User: The target is the tRNA threonylcarbamoyladenosine biosynthesis protein TsaE, from Alphaproteobacteria.

Target sequence: MTSEVYIRIKNLNETKILAQKFSKLLSIPFFICLCGDIGSGKTTFARFLINQFSKKKIKVLSPTFPIVQIYDLKNINIWHYDLYRIEKKNEFFNLDFDTAIGNCVIVEWPDIFLDYFPKNRIEISFQDEKNNIRDVKIKLLGTSQTIREKLWKKLDQK

Starting minibinder: SREEELRRELLELAKENRELAARAAEELGDEEELRELKEEFREEFRRIVENVDPGRSIELLIRQARIQVRYLMSFIERRIEERR

The two are predicted to dock like this:
């Protein structure tokens, strides 16, 4: 089952607020796919979200080159992937996703591998608009339907 | 000690990475993408050896490094196959 929520983000602070709202609503473990072009806000959102689970502010670098960065935070592990450079199925299958899904996962550039990910997941698509505004589409897949109403209320009413 | 064992494993992974990069340069030449990967791997290992940031243990960094080495190996194999 899938539901979609649409929101508009006008600046960096609104991206931070979105991540804060998500951190309060997410079930652990979670699986989040971040879609969108280069510079669309995917890594920025991931940075804000990961830091919501840390006692101290941590430096979250883009995992485009290292492929994955793993964080051991406040009673959870977050695996932050960037699949931009991954072209083949055998490369994908060597990334330890079968271990990662027992933990929390954030995946940037998931598009060609979506069929291999858990059915219970969240997909967030960032699309640049003019004037630094971003349109964000949030898809709740699988059993996430039970938080749908709560998510809409929080996302619509800031 | 456990820390000494983990640091030894990290150094072994760094050696494996350098050897793979050397074989890649021999097989593929000095391609821009290979050069970028070599520099990023070198910088990542340097950060690991010099600092362990809050929220990132040496054990997790080793797991991360193993994934990176496996990716580099797969990348090299793919690029060699594409040139045949």
């Amino acid at each position: 089952m899938t539901s979609e929520v649409y929101i508009r983000i006008k600046n960096l602070n609104e991206t931070k607020i979105l991540a804060q709202k998500f951190s309060k609503l997410l079930s652990i473990p979670f699986f989040i796919c971040l879609c969108g072009d280069i510079g669309s806000g995917k890594t920025t959102f991931a940075r804000f979200l990961i830091n919501q689970f840390s006692k101290k502010k941590i430096k979250v670098l883009s995992p485009t080159f290292p492929i994955v960065q793993i964080y051991d935070l406040k009673n959870i592990n977050i695996w932050h992937y960037d699949l931009y450079r991954i072209e083949k199925k055998n490369e994908f299958f060597n990334l330890d996703f079968d271990t990662a899904i027992g933990n929390c996962v954030i995946v940037e550039w998931p598009d060609i591998f979506l069929d291999y990910f858990p059915k219970n997941r969240i997909e967030i698509s960032f699309q640049d608009e003019k004037n630094n505004i971003r349109d964000v589409k949030i898809k709740l897949l699988g059993t996430s339907q039970t938080i749908r109403e709560k998510l809409w209320k929080k996302l619509d009413q800031k | 000690s456990r820390e000494e064992e983990l640091r030894r494993e990290l150094l072994e992974l760094a050696k494996e990475n350098r050897e793979l990069a050397a074989r890649a340069a021999e097989e593929l030449g000095d391609e821009e993408e290979l050069r970028e990967l070599k520099e990023e791997f070198r910088e990542e290992f340097r950060r690991i050896v010099e600092n362990v940031d809050p929220g990132r243990s040496i054990e997790l960094l080793i797991r991360q490094a193993r994934i990176q080495v496996r990716y580099l190996m797969s990348f090299i194999e793919r690029r060699i196959e594409e040139r045949r």

Advisor: All structures and changes in binding described here are computed, not measured.

User: Is E33Y/I67K enhancing, neutral or detrimental for affinity?

Advisor: Strongly detrimental, as predicted. Originally, binder Glu33 forms a salt bridge with target Arg85, and binder Ile67 rests against target Val68, Leu95 and Asp96. The candidate cannot be placed reliably on the target. Burying a charge against greasy side chains may be responsible, though neither swap is tested alone.

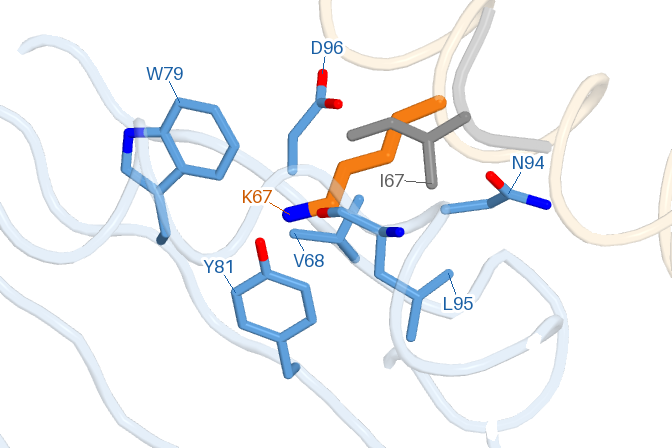
I67K overlaid on the earlier pose, with the old side chain gray, the new one orange, and target residues, including Val68, Leu95 and Asp96, blue. Here and below, any dashes link polar atoms that lie close in one sampled model; only those that persist from model to model count as bonds in the text.

User: Good or bad for binding: E44N/R46E/A65V?

Advisor: Good, by prediction, and this becomes the best design so far. Binder Glu44 only grazes target Gln69, and Asn44 grazes Pro66 as well; positions 46 and 65 make no lasting contact before or after. Binder Gln64 gains a hydrogen bond to target Gln69, which may help, but no single swap can be credited.

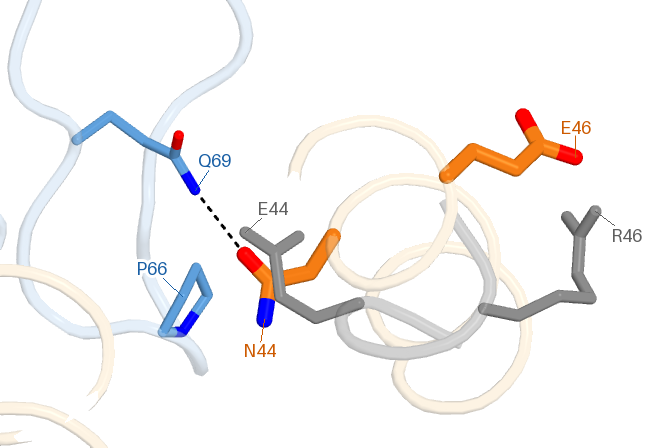
E44N/R46E, with target Pro66 and Gln69.

User: Does binding survive E33T/R63Y intact?

Advisor: No, it is predicted to weaken sharply. Binder Tyr63 keeps the arginine's packing against target Trp79 and Thr99 but loses its salt bridge to Asp96. Binder Thr33 gives up the bridge to target Arg85. Packing apparently cannot make up for the missing charge pairs.

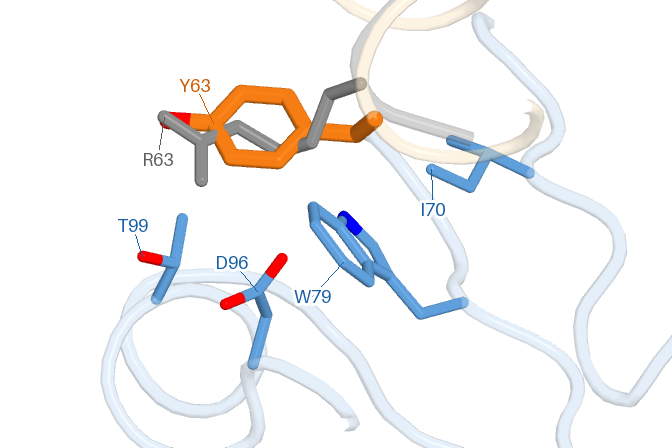
R63Y, with target Ile70, Trp79, Asp96 and Thr99.

User: What happens when the binder carries E3M/F45Y?

Advisor: Predicted binding improves, and both swaps carry forward. Neither position holds a target contact, before or after. Elsewhere, binder Glu40 gains packing and a hydrogen bond with target Ser62, and binder Glu43 settles against target Leu61, so the benefit may be indirect.

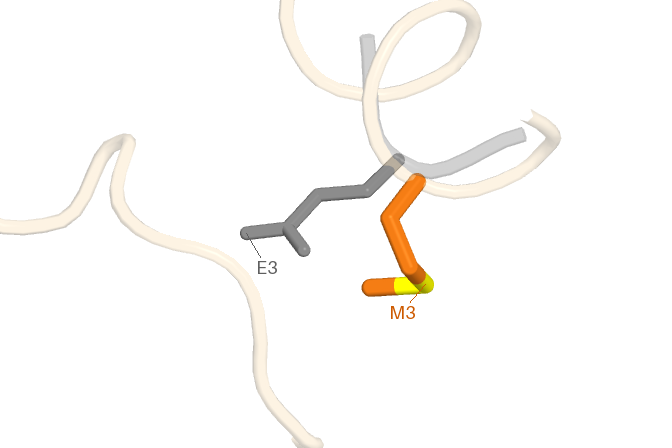
E3M, with no target residue near enough to draw.

User: Characterise the effect of L37W/Q68D.

Advisor: Unfavourable: modelled binding suffers. Binder Trp37 lies against target Phe65, as the leucine does. Binder Asp68 stays against target Pro66, but the backbone hydrogen bond moves from target Val68 to Ile67. Binder Glu40 also loses target Ser62 and Pro66, suggesting a poorer fit along this loop.

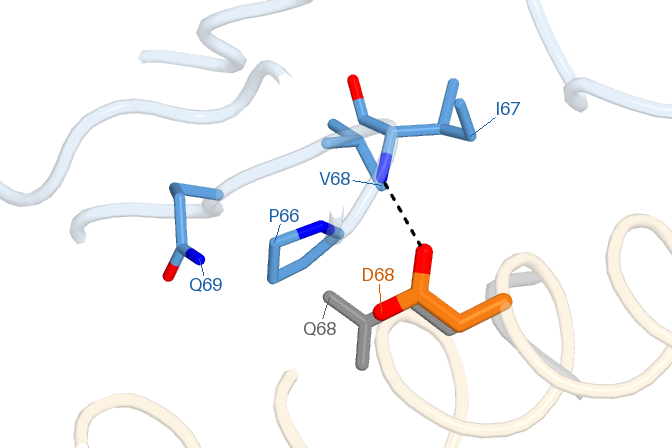
Q68D, with target Pro66, Ile67, Val68 and Gln69.

User: How would you classify Q64L/Y71V?

Advisor: Strongly detrimental to predicted affinity. Binder Leu64 still meets target Val68 and Ile70 but cannot make the glutamine's hydrogen bonds to Gln69 and the Ile70 backbone. Binder Tyr71 nestles against target Ile67 and Ile86 and bonds to the Arg85 backbone, whereas the short valine only brushes target Ile67 and Leu95. The binder also shifts position, plausibly because these anchors are gone.

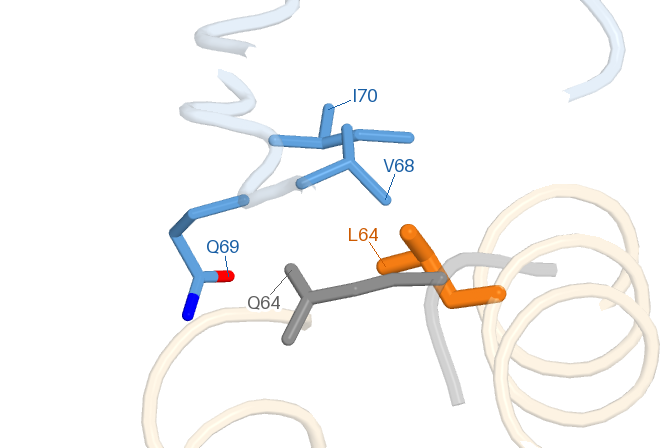
Q64L, with target Val68, Gln69 and Ile70.

User: Is L34A good or bad for binding?

Advisor: Good, in the prediction, so it joins the best design so far. Neither leucine nor alanine here makes steady contact with the target. Binder Gln68 gains a hydrogen bond to the target's Pro66 backbone, while binder Arg47 lets go of target Gln69, Ile70 and Tyr71. This trade does not clearly explain the gain.

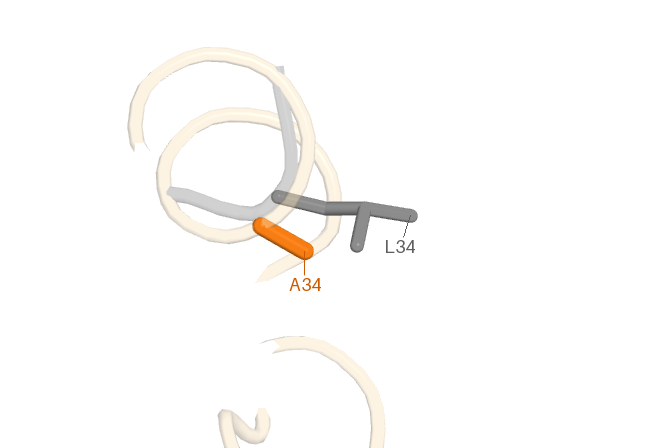
L34A, with no target residue close enough to show.

User: Does binding hold up under R78Q?

Advisor: Yes, it is predicted to stay about level, though the swap is not kept. Binder Arg78 lies against target Glu87 and Lys88 and forms salt bridges with Glu87 and Glu91; glutamine only skims Lys88 and Glu91. Binder Tyr71 and Ser74 also lose hydrogen bonds, but binder Arg47 regains target Gln69, Ile70 and Tyr71, perhaps compensating.

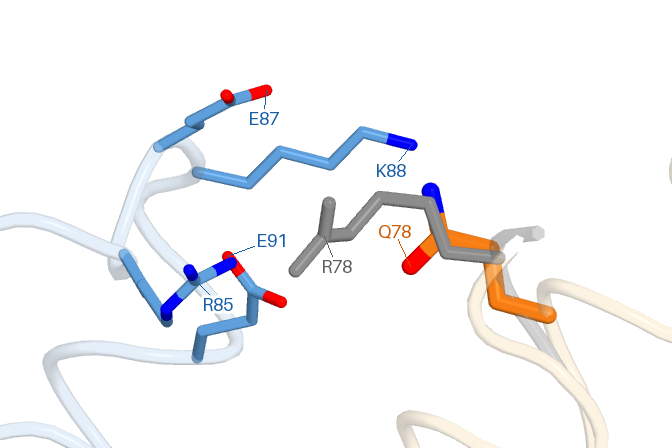
R78Q, with target Arg85, Glu87, Lys88 and Glu91.

User: What happens to binding with E43M/N44E/Q64M?

Advisor: It is expected to deteriorate. Binder Met43 loses the glutamate's salt bridge to target Lys59 and its contact with Leu61. Binder Glu44 lacks the hydrogen bond that Asn44 now makes to target Gln69. Binder Met64 keeps the glutamine's packing but not its hydrogen bonds. Each swap removes polar pairing, so any could contribute.

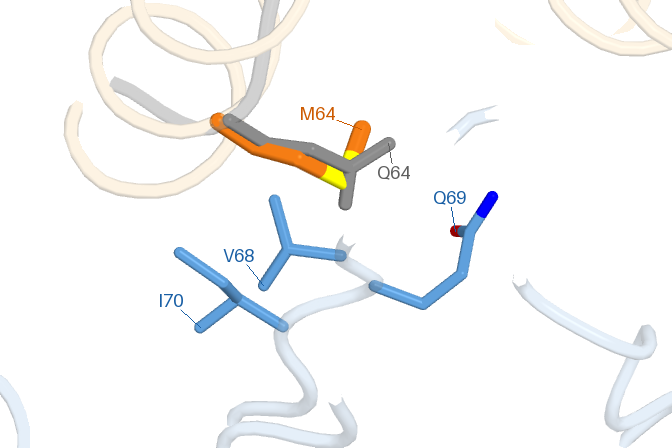
Q64M, with target Val68, Gln69 and Ile70.

User: Characterise the effect of R47L/Q68W/S74L.

Advisor: Very unfavourable: computed binding suffers badly. Binder Leu47 keeps the arginine's contact with target Leu61 but loses Lys59. Binder Leu74 gives up the serine's hydrogen bond and packing with target Glu91, scarcely reaching Asn94. Binder Trp68 preserves the glutamine's backbone bonds to target Pro66 and Val68, so the damage may come from the other swaps, or from its bulk disturbing neighbours.

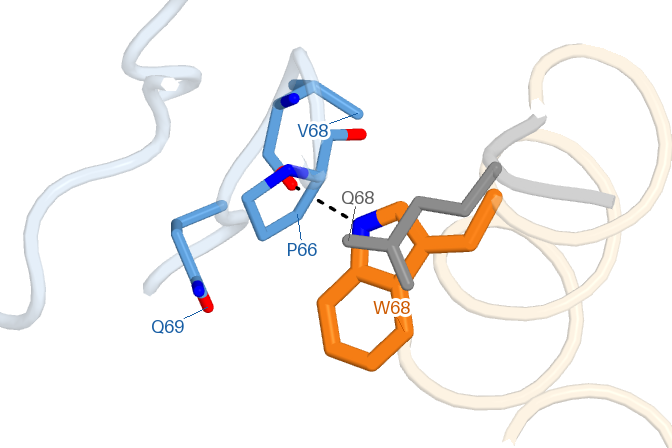
Q68W, with target Pro66, Val68 and Gln69.

User: Enhancing, neutral or detrimental: N44K?

Advisor: Strongly detrimental, by prediction. Binder Asn44 hydrogen-bonds to target Gln69, whereas lysine merely grazes Pro66 and Gln69. Binder Glu40 also loses its bonds to target Ser62 and the Phe65 backbone. This lone swap suggests that a long, charged side chain fits here less well than a compact amide.

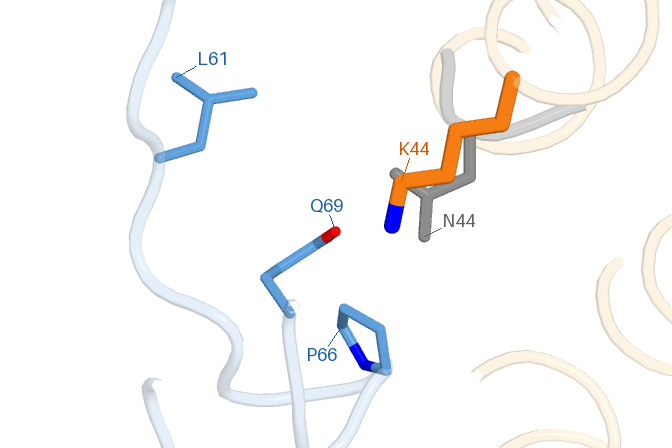
N44K, with target Leu61, Pro66 and Gln69.

User: Good or bad for binding: R56V?

Advisor: Neither, as modelled, and the arginine stays. Binder Arg56 bonds to target Gln69 and the Ile70 backbone and leans on target Tyr71; valine rests against target Asp72 instead. Binder Arg47 picks up a bond to that same backbone, which may cushion the loss.

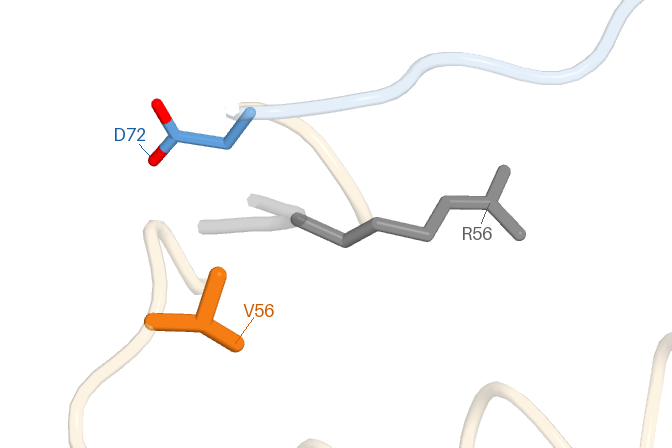
R56V beside target Asp72, with the old binder overlaid on the new pose.

User: Does binding survive N44W/Q64L intact?

Advisor: No, predicted binding weakens greatly. Binder Trp44 trades the hydrogen bond to target Gln69 for contact with Pro66. Binder Leu64 again touches target Val68 and Ile70 without bonding to Gln69 or the Ile70 backbone. Hydrophobic contact seems a poor substitute for hydrogen bonds along this strand.

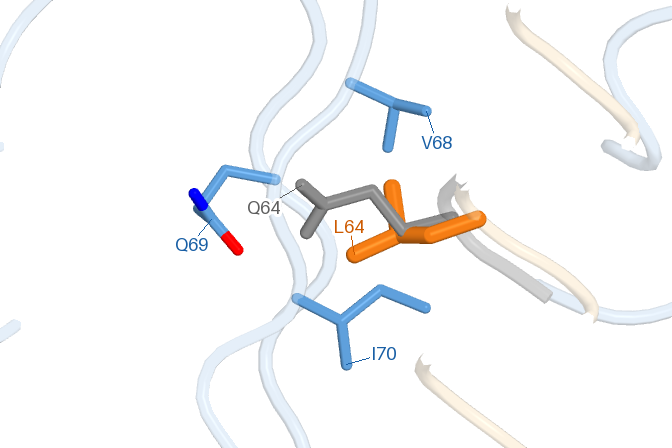
Q64L, with target Val68, Gln69 and Ile70.

User: What happens when the binder carries A22G/P54E?

Advisor: Binding is predicted to improve, making this the best design so far. Binder position 22 has no steady target contact either way. Binder Pro54, in a loop, brushes target Ile58, and glutamate loses even that. Binder Arg47 regains target Gln69, Ile70 and Tyr71, while binder Gln68 loses its bond to the target's Pro66 backbone. The cause is unclear and probably indirect.

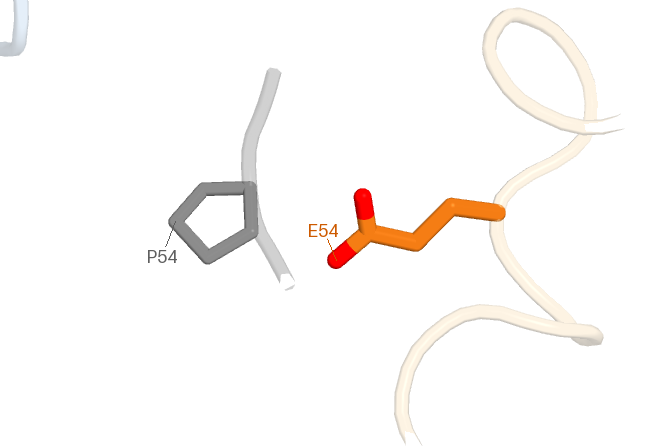
P54E, with the old binder overlaid on the new pose and no target residue near enough to draw.

User: Characterise the effect of E43D/I67A/Q68L.

Advisor: Very unfavourable: predicted binding collapses, and no reliable bound arrangement emerges. Beforehand, binder Glu43 pairs with target Lys59, binder Ile67 sits against target Val68, Leu95 and Asp96, and binder Gln68 bonds to the target's Val68 backbone. Shortening the first two and removing the amide of the third could undermine all of these, but their shares cannot be separated.

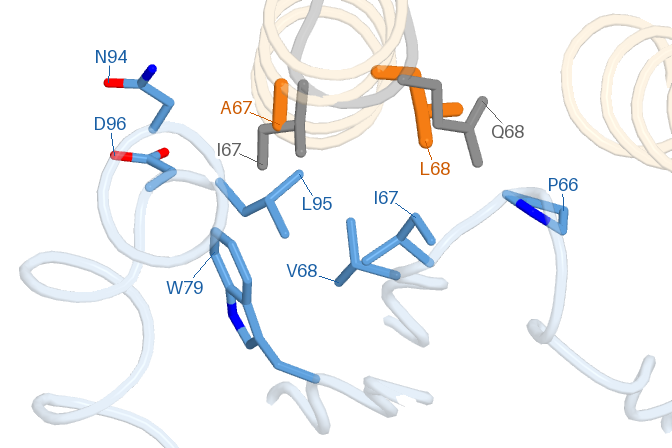
I67A/Q68L, with target residues including Pro66, Val68, Leu95 and Asp96.

User: Which design is best overall?

Advisor: The one carrying E3M/A22G/L34A/E44N/F45Y/R46E/P54E/A65V. It is predicted to bind far better than the start, with a confidently modelled interface.

Final sequence: SRMEELRRELLELAKENRELAGRAAEELGDEEEARELKEEFRENYERIVENVDEGRSIELLIRQVRIQVRYLMSFIERRIEERR

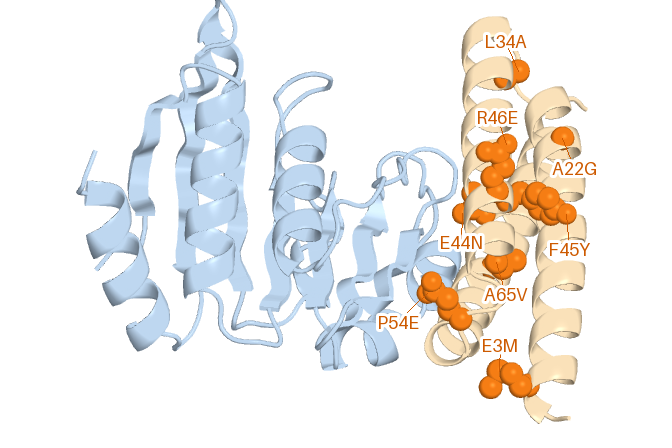
The final complex, with the target pale blue, the binder pale orange, and side chains that differ from the start as orange spheres.

User: What does this target want from a binder?

Advisor: The predictions favour amides along the target's strand from Val68 to Ile70: binder Asn44, Gln64 and Gln68 supply hydrogen bonds there, though only Asn44 is tested alone. Nearby, they favour a hydrophobic binder Ile67 against target Val68 and Leu95, and binder Tyr71, which combines aromatic packing with a bond to the target's Arg85 backbone. Binder Leu37 and Phe41 cover target Phe65, while binder Glu40 and Ser74 hydrogen-bond to target Ser62 and Glu91.

Around this centre, the favoured designs keep complementary charges: binder Glu33, Glu43 and Arg63 pair with target Arg85, Lys59 and Asp96, respectively. Binder Arg56 and Arg78 each tolerate the replacement tried.

The predictions argue against lysine at binder position 44 and, from combined swaps, against charging or shrinking position 67 or replacing polar partners with greasy ones. They favour preserving this interface and varying the positions around it, since every improving candidate changes only residues that previously have little or no target contact.